Shaping a nanobody against an anti-sigma factor antagonist

The starting design is a nanobody that rests all three of its binding loops, the CDRs, on a largely hydrophobic patch of an anti-sigma factor antagonist from Mycobacteriales.

Starting nanobody: QLQLVESGGGLVQPGGSLRLSCEASGFTVSDSFMYWYRQAPGKQRELVAFIIGPGLTNYADSVKGRFTISRDNAKNTVYLQMNSLRPEDTAIYYCAKKEVDYGVLSSYWGKGTPVTVSS

Target: MTEQSGDPVTPTAFGIEKSQADHAVVLAVSGEVDMLTAPQLVEAIQTALAAGPPALIVDLSKVDFLASAGMTVLVTANAQVAPPTRFAVVADGPATSRPIKLMGIDSVFPLYRTLDSALSSLAGE

The predicted pose of the binder on its target:
Amino acid sequence: MTEQSGDPVTPTAFGIEKSQADHAVVLAVSGEVDMLTAPQLVEAIQTALAAGPPALIVDLSKVDFLASAGMTVLVTANAQVAPPTRFAVVADGPATSRPIKLMGIDSVFPLYRTLDSALSSLAGE
Amino acid sequence: QLQLVESGGGLVQPGGSLRLSCEASGFTVSDSFMYWYRQAPGKQRELVAFIIGPGLTNYADSVKGRFTISRDNAKNTVYLQMNSLRPEDTAIYYCAKKEVDYGVLSSYWGKGTPVTVSS
């Protein structure tokens, strides 16, 4: 074991990359979303929403694990979003959309398989 | 040890009401994804309602407007208020807790409480 990173809250390659697609702010999340990393996702969502974007998309396509703690963040974010801002989640795969479906929350927030489909849906609003 | 104990089931006439209770021990309901499921004879277990996070609720279409899920955090108990009951609501009702960690879904179930709706 070489020197520690100095921060025990990031056990793997967790990351959030902010970008803009059409009129949406996109938070592309990578790595593991669990009790240790969920607070960083909360902060990124809060910061993005404070800017009042037309839409906020949380893209989980590069997430390796989505624990219940991460699902709580998404449910809470959806409940906090106020018009005119729109909210959506992108997830397709065994690490993300399947656990969301097994937990029965796939209808609680707008959930799309691809970023393109999320962007198309939000544009029609 | 996680435990879920349902109560409040019984026989009721169509149009009647019942309140089911689910007392939890070994974990905190306010920190959990809590569910009511039901299983009619010969049918698969189906989701009825859930309450999660800061108190967000959701319902199956078949019960929306008639059933209300709630919780009392001080008593560590989840409730299902069932109004305007119909014969098709006849089932064993189960309280459940679910969680996902490290890619593993864990489900914890009570023994169930039977509800019969008949004239």

All structures and outcomes here are computational predictions, judged at the interface rather than measured. Numbering runs sequentially along each chain and follows no antibody scheme.

In CDR1, Phe33 lies against target Ser68, Met71, Thr72, Met103 and Ile105, while Tyr35 hydrogen-bonds to the backbone of target Met103. CDR2 covers target Val75, Ala79, Ile105 and Val108. CDR3 meets target Met71, Pro99, Leu102 and Met103, and its Val100 backbone hydrogen-bonds to target Ser68. Each trial edits the current lead, initially this design.

1. How do Pro54Ile, Leu56Ile and Val100Phe alter recognition of the target? Predicted recognition improves, and this variant becomes the current lead. Phe100 keeps the hydrogen bonds to target Ser68 and the packing against Met71, Pro99 and Met103. Ile56 keeps leucine's partners, Ile54 only grazes the target, and binder Leu105 loosens from target Leu102. These contacts do not explain the gain.

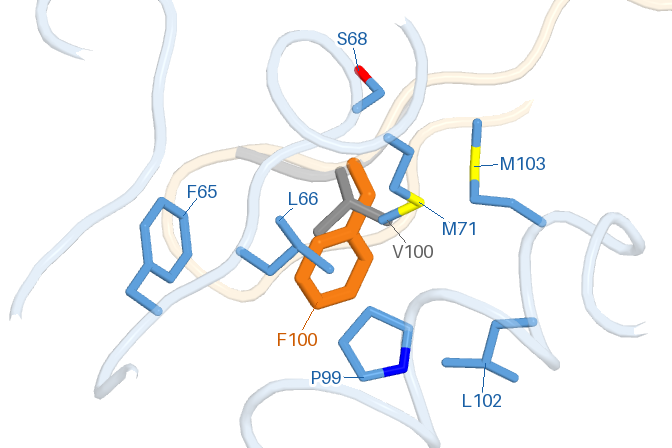
Val100Phe near target Ser68, Met71, Pro99 and Met103, with the old side chain gray, the new one orange and target residues blue. Throughout, dashed lines are the polar contacts of just the one model drawn; some don't hold up in repeat predictions, and the text doesn't count them.

2. Does Ile52Val with Asp101Glu improve binding? No, predicted binding is about the same, so the current lead stays. The shorter Val52 trades target Val75 for Thr72. In CDR3, Asp101 rests against target Ala67, whereas the longer Glu101 only brushes Phe65, Ala67 and Ser68.

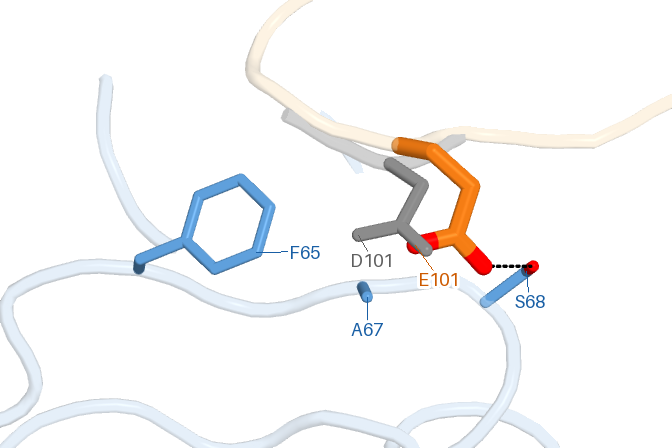
Asp101Glu beside target Phe65, Ala67 and Ser68.

3. What happens to predicted affinity with Asn58His and Asp101Glu? It falls, and neither edit is kept. His58 turns a light touch on target Val108 into packing, and binder Leu105 regains target Leu102. However, Glu101 again loosens the contact with target Ala67, which may outweigh those additions.

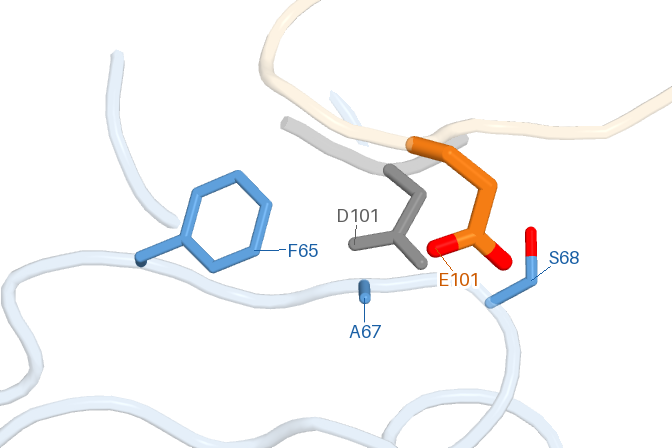
Asp101Glu with target Phe65, Ala67 and Ser68.

4. Is Ile52Val alone likely to hurt the interaction? No, it is predicted to help, and it joins the current lead. With one carbon fewer, this CDR2 side chain again shifts from Val75 to Thr72 on the target helix, where it may fit more comfortably. This suggests that Asp101Glu cancels its benefit in trial 2.

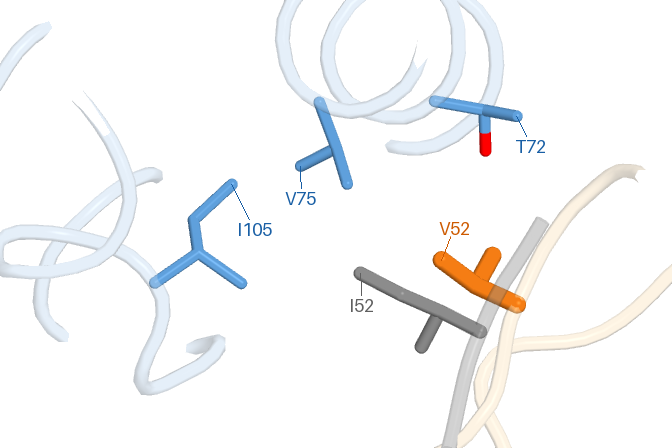
Ile52Val near target Thr72, Val75 and Ile105.

5. How does Asp101Pro affect recognition? Predicted recognition worsens sharply, and the edit is dropped. Both residues only skim target Phe65 and Ala67, though binder Ile54 loses its packing against target Thr76. Proline removes a charge and restricts the backbone, which might strain CDR3 beside its hydrogen bonds to the target.

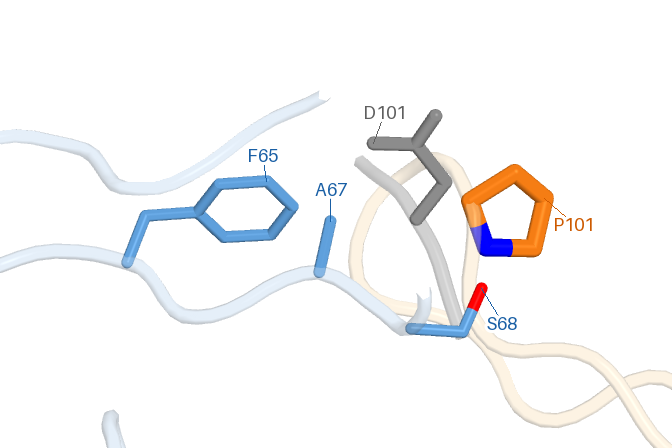
Asp101Pro beside target Phe65, Ala67 and Ser68.

6. Is Asn58His alone an improvement? No, modelled binding is neither better nor worse, so Asn58 stays. In the current lead, asparagine already sits against target Val108, and histidine does likewise. Elsewhere, binder Phe50 gains target Val75, and binder Ile56 replaces Ile54 against target Thr76. Asp101Glu thus looks the likelier cause of the decline in trial 3.

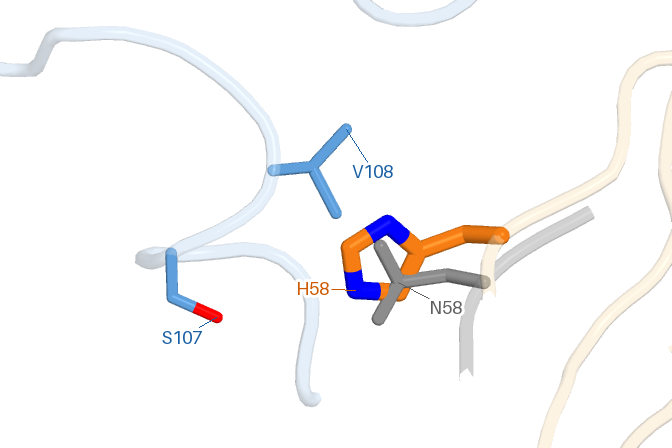
Asn58His beside target Ser107 and Val108.

7. How does predicted affinity change with Lys98Asp and Tyr102Ser? It falls steeply, and both are discarded. Position 98 still meets target Met103, and position 102 still grazes target Phe65, so the contacts offer no explanation. Reversing a charge, losing an aromatic ring, or both could be responsible.

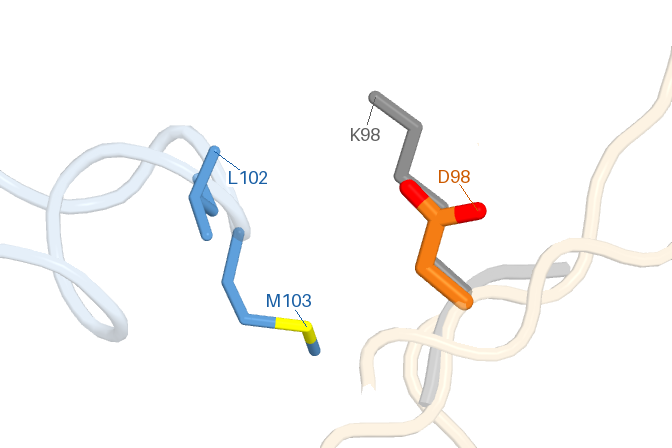
Lys98Asp near target Leu102 and Met103.

8. Would Phe100Leu with Asp101Ile harm the interaction? Yes, severe harm is predicted, and the current lead stands. Leu100 lies against target Pro99 and Leu102, giving up Met71, Met103 and both hydrogen bonds to Ser68. Ile101 finds no steady partner, and binder Ile56 moves from target Val75 and Ala79 to Thr76. Because the lost bonds come from the binder's backbone, the new side chains probably displace the loop.

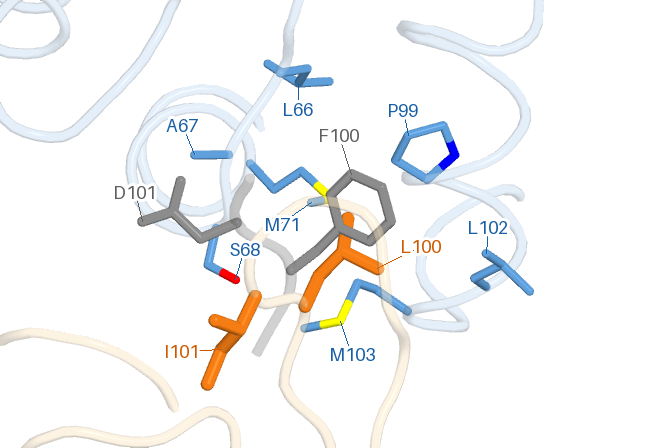
Phe100Leu and Asp101Ile near target Ser68, Met71, Pro99, Leu102 and Met103.

9. What do Phe100Val and Leu105Phe do to recognition? Predicted recognition improves, and both enter the current lead. Val100 preserves the bonds to target Ser68 and adds packing against Ala67. Binder Phe105 settles onto target Leu102 and Met103, which leucine only brushes. Binder Lys98 gains a hydrogen bond to the backbone of target Leu102, while binder Phe33 and Phe50 reach target Val75. The broad ring plausibly covers these nonpolar side chains better, but neither edit is tested alone.

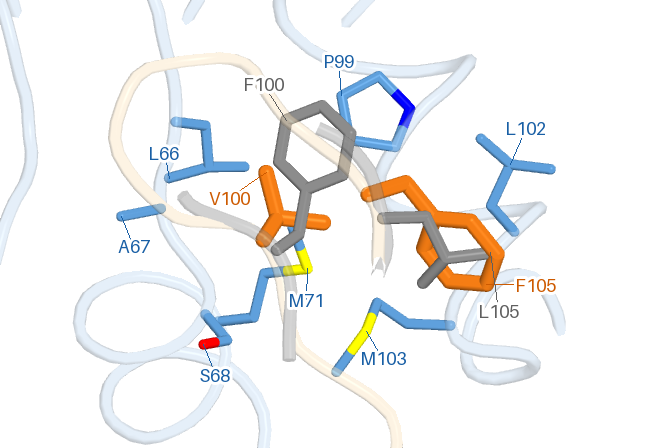
Phe100Val and Leu105Phe near target Ala67, Ser68, Leu102 and Met103.

10. Does Phe33Arg improve binding? No, it is a large predicted regression and is rejected. Phe33 spans target Ser68, Met71, Thr72, Val75, Met103 and Ile105, whereas the arginine variant cannot be placed reliably on the target. Burying a charge in this mostly nonpolar centre is probably too costly.

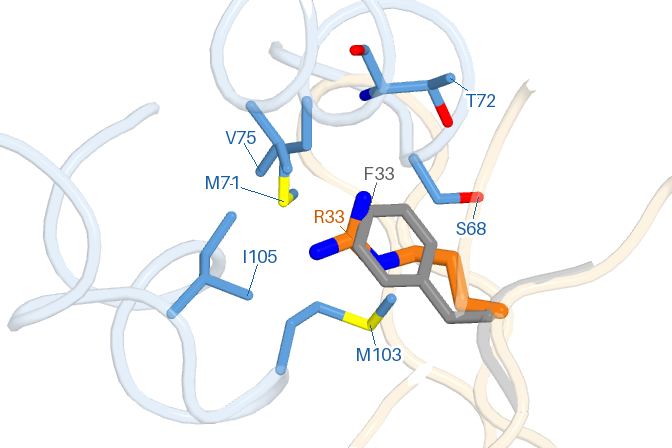
Phe33Arg, overlaid on the current lead's pose, among target Met71, Val75, Met103 and Ile105.

11. Where does Phe105Gln take predicted affinity? It drops sharply, so binder Phe105 stays. With a polar amide replacing the ring that covers target Leu102 and Met103, the prediction yields no dependable binding arrangement. That patch appears to need a hydrophobic partner.

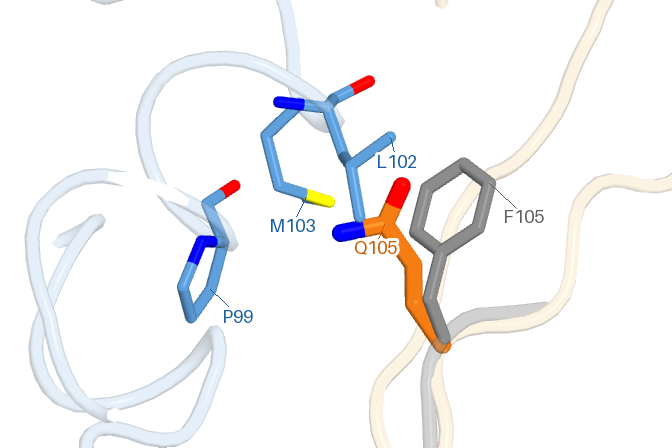
Phe105Gln, overlaid on the current lead's pose, near target Pro99, Leu102 and Met103.

12. Are Ile56Tyr, Tyr102Ile and Phe105Tyr likely to hurt? Yes, the predicted interaction suffers greatly, and none is kept. Tyr56 retains target Val75 and Ala79 while exchanging Thr76 for Val108. Binder Ile102 still skims target Phe65, and Tyr105 still covers target Leu102 and Met103. Added bulk at 56 or a hydroxyl at 105 might fit poorly, but the contacts single out no cause.

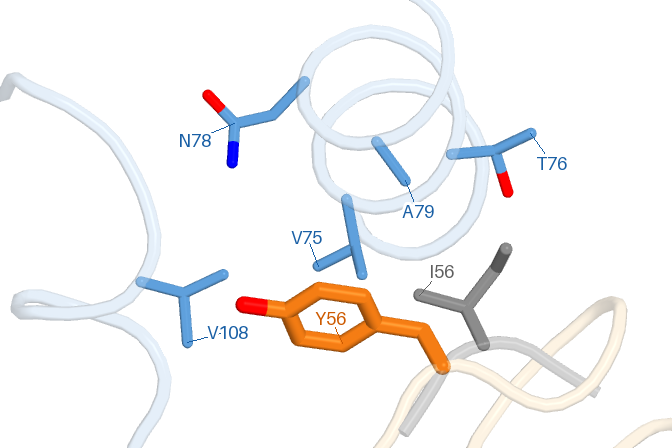
Ile56Tyr near target Val75, Thr76, Ala79 and Val108.

13. How does Gly53Tyr alter recognition? Modelled recognition becomes much worse, and glycine stays. Tyrosine presses against target Thr72, which glycine scarcely reaches, and binder Ile54 gains target Thr76. Yet binder Val52 loses target Thr72, and Phe33 loses target Val75. The ring seems to make its contact at its neighbours' expense.

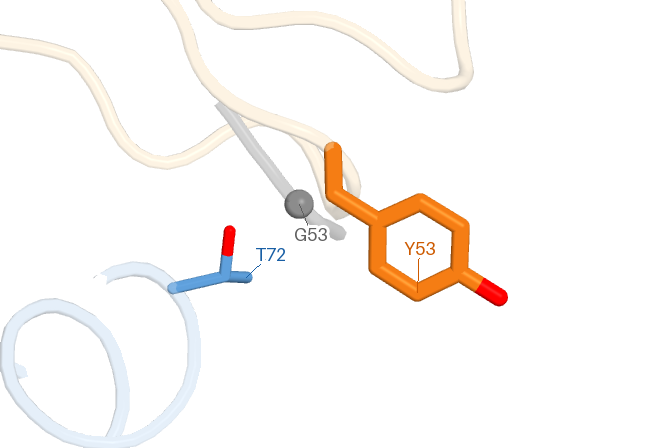
Gly53Tyr beside target Thr72.

14. Is Phe50Ile with Gly53Ala an improvement? No, predicted binding is far poorer, and both are dropped. Phe50 bridges target Val75, Ile105 and Val108, whereas Ile50 merely grazes target Gly104 and Ile105. Ala53 has no lasting contact, and binder Phe33 and Val52 suffer the same losses as in trial 13. Both the missing ring and the loss of glycine's backbone freedom could matter.

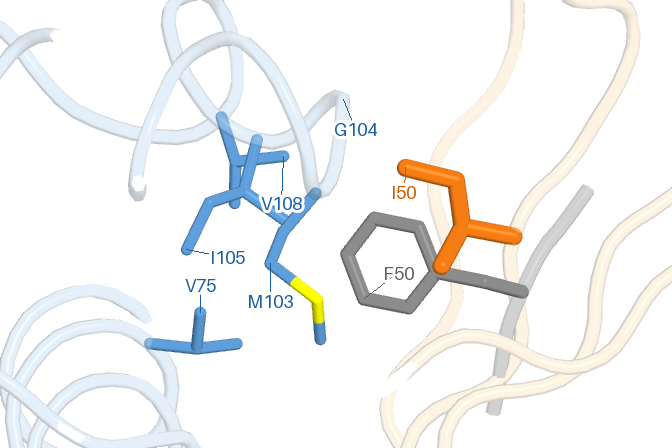
Phe50Ile near target Val75, Gly104, Ile105 and Val108.

15. How does predicted affinity respond to Ile56Thr and Phe105Met? It falls a long way, leaving the current lead in place. The smaller, more polar Thr56 holds target Val75 but loses Thr76 and Ala79. Binder Met105 still covers target Leu102 and Met103, but the hydrogen bond from binder Lys98 to Leu102 disappears. Either edit could account for the fall.

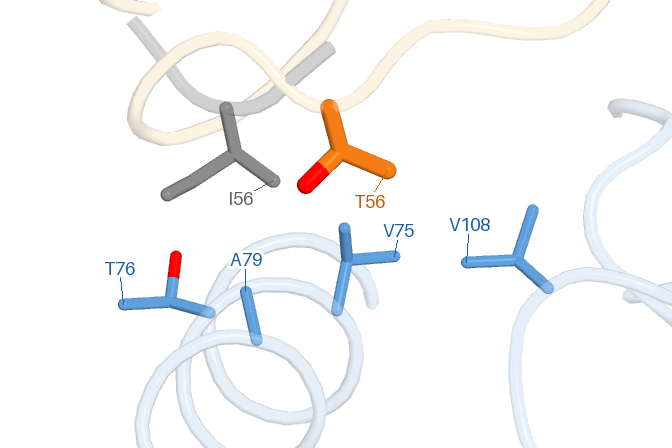
Ile56Thr near target Val75, Thr76 and Ala79.

16. Could Val52Tyr hurt the interaction? Yes, it is predicted to hurt badly, and valine stays. Tyr52 keeps target Thr72, adds Val75 and hydrogen-bonds to Thr76. Meanwhile, binder Phe33 loses target Val75 and Ile105, and binder Ile56 also loses Val75. The new bonds apparently cannot repay the disruption of nearby hydrophobic packing.

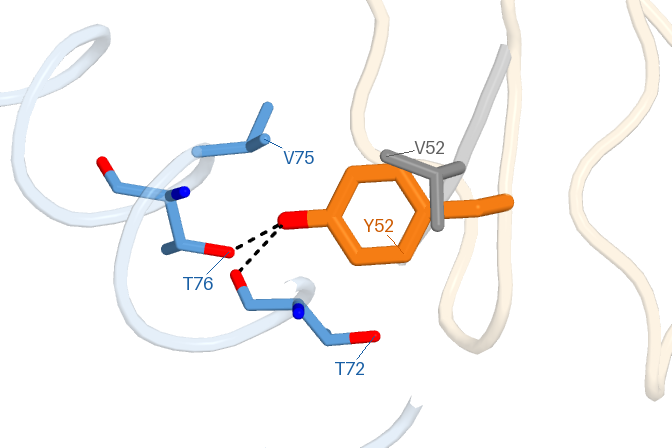
Val52Tyr beside target Thr72, Val75 and Thr76.

17. How do Glu99Asp and Ser106Leu affect recognition? Predicted recognition worsens, and neither is kept. Asp99 hydrogen-bonds to target Ser68, which glutamate only brushes, but binder Phe50 loses target Val75. Binder position 106 makes no steady contact with either side chain, and the cause remains unclear.

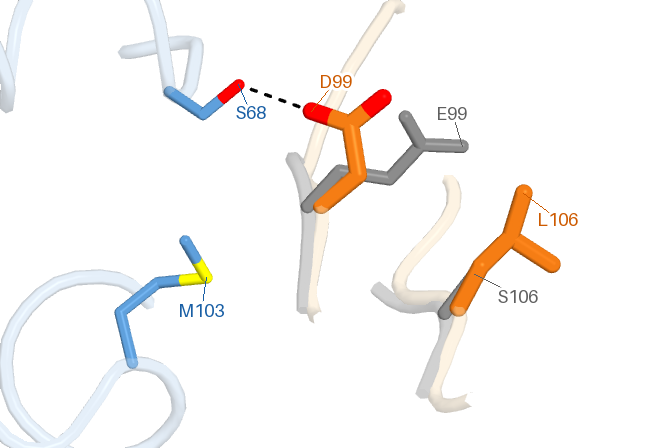
Glu99Asp and Ser106Leu with target Ser68 and Met103.

The best design overall comes from trial 9 and is predicted to bind far better than the start, with a confidently modelled interface. It carries Ile52Val, Pro54Ile, Leu56Ile and Leu105Phe, with position 100 back at valine.

Final nanobody: QLQLVESGGGLVQPGGSLRLSCEASGFTVSDSFMYWYRQAPGKQRELVAFIVGIGITNYADSVKGRFTISRDNAKNTVYLQMNSLRPEDTAIYYCAKKEVDYGVFSSYWGKGTPVTVSS

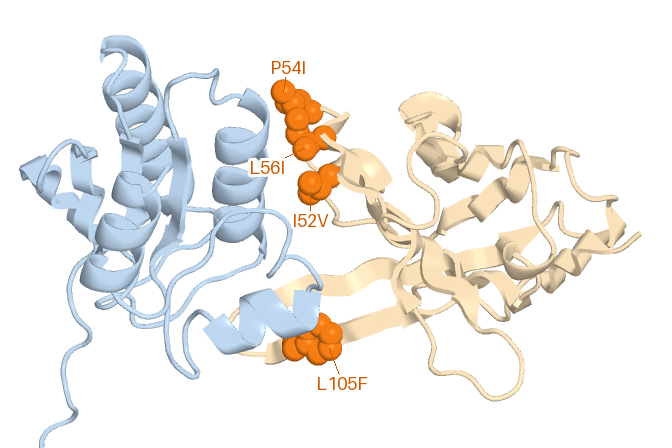
The final complex, with the target pale blue, the binder pale orange and side chains that differ from the start as orange spheres.

What does this target want from a binder? The predictions favor closely fitted hydrophobic cover: binder Phe33 at the centre, Phe50 over target Val75, Ile105 and Val108, and binder Phe105 over target Leu102 and Met103. Along the target helix, they favor compact Val52, glycine at 53 and aliphatic Ile56. Binder position 100 can be valine or phenylalanine, with its backbone bonded to target Ser68, while binder Tyr35 and Lys98 supply hydrogen bonds to the target backbone at Met103 and Leu102.

The predictions disfavor a charge at binder position 33, a polar amide at 105, bulky rings at 52 or 53, and replacing Asp101, notably with proline. They also suggest that an extra contact or hydrogen bond is a poor trade when it disturbs the packing around it.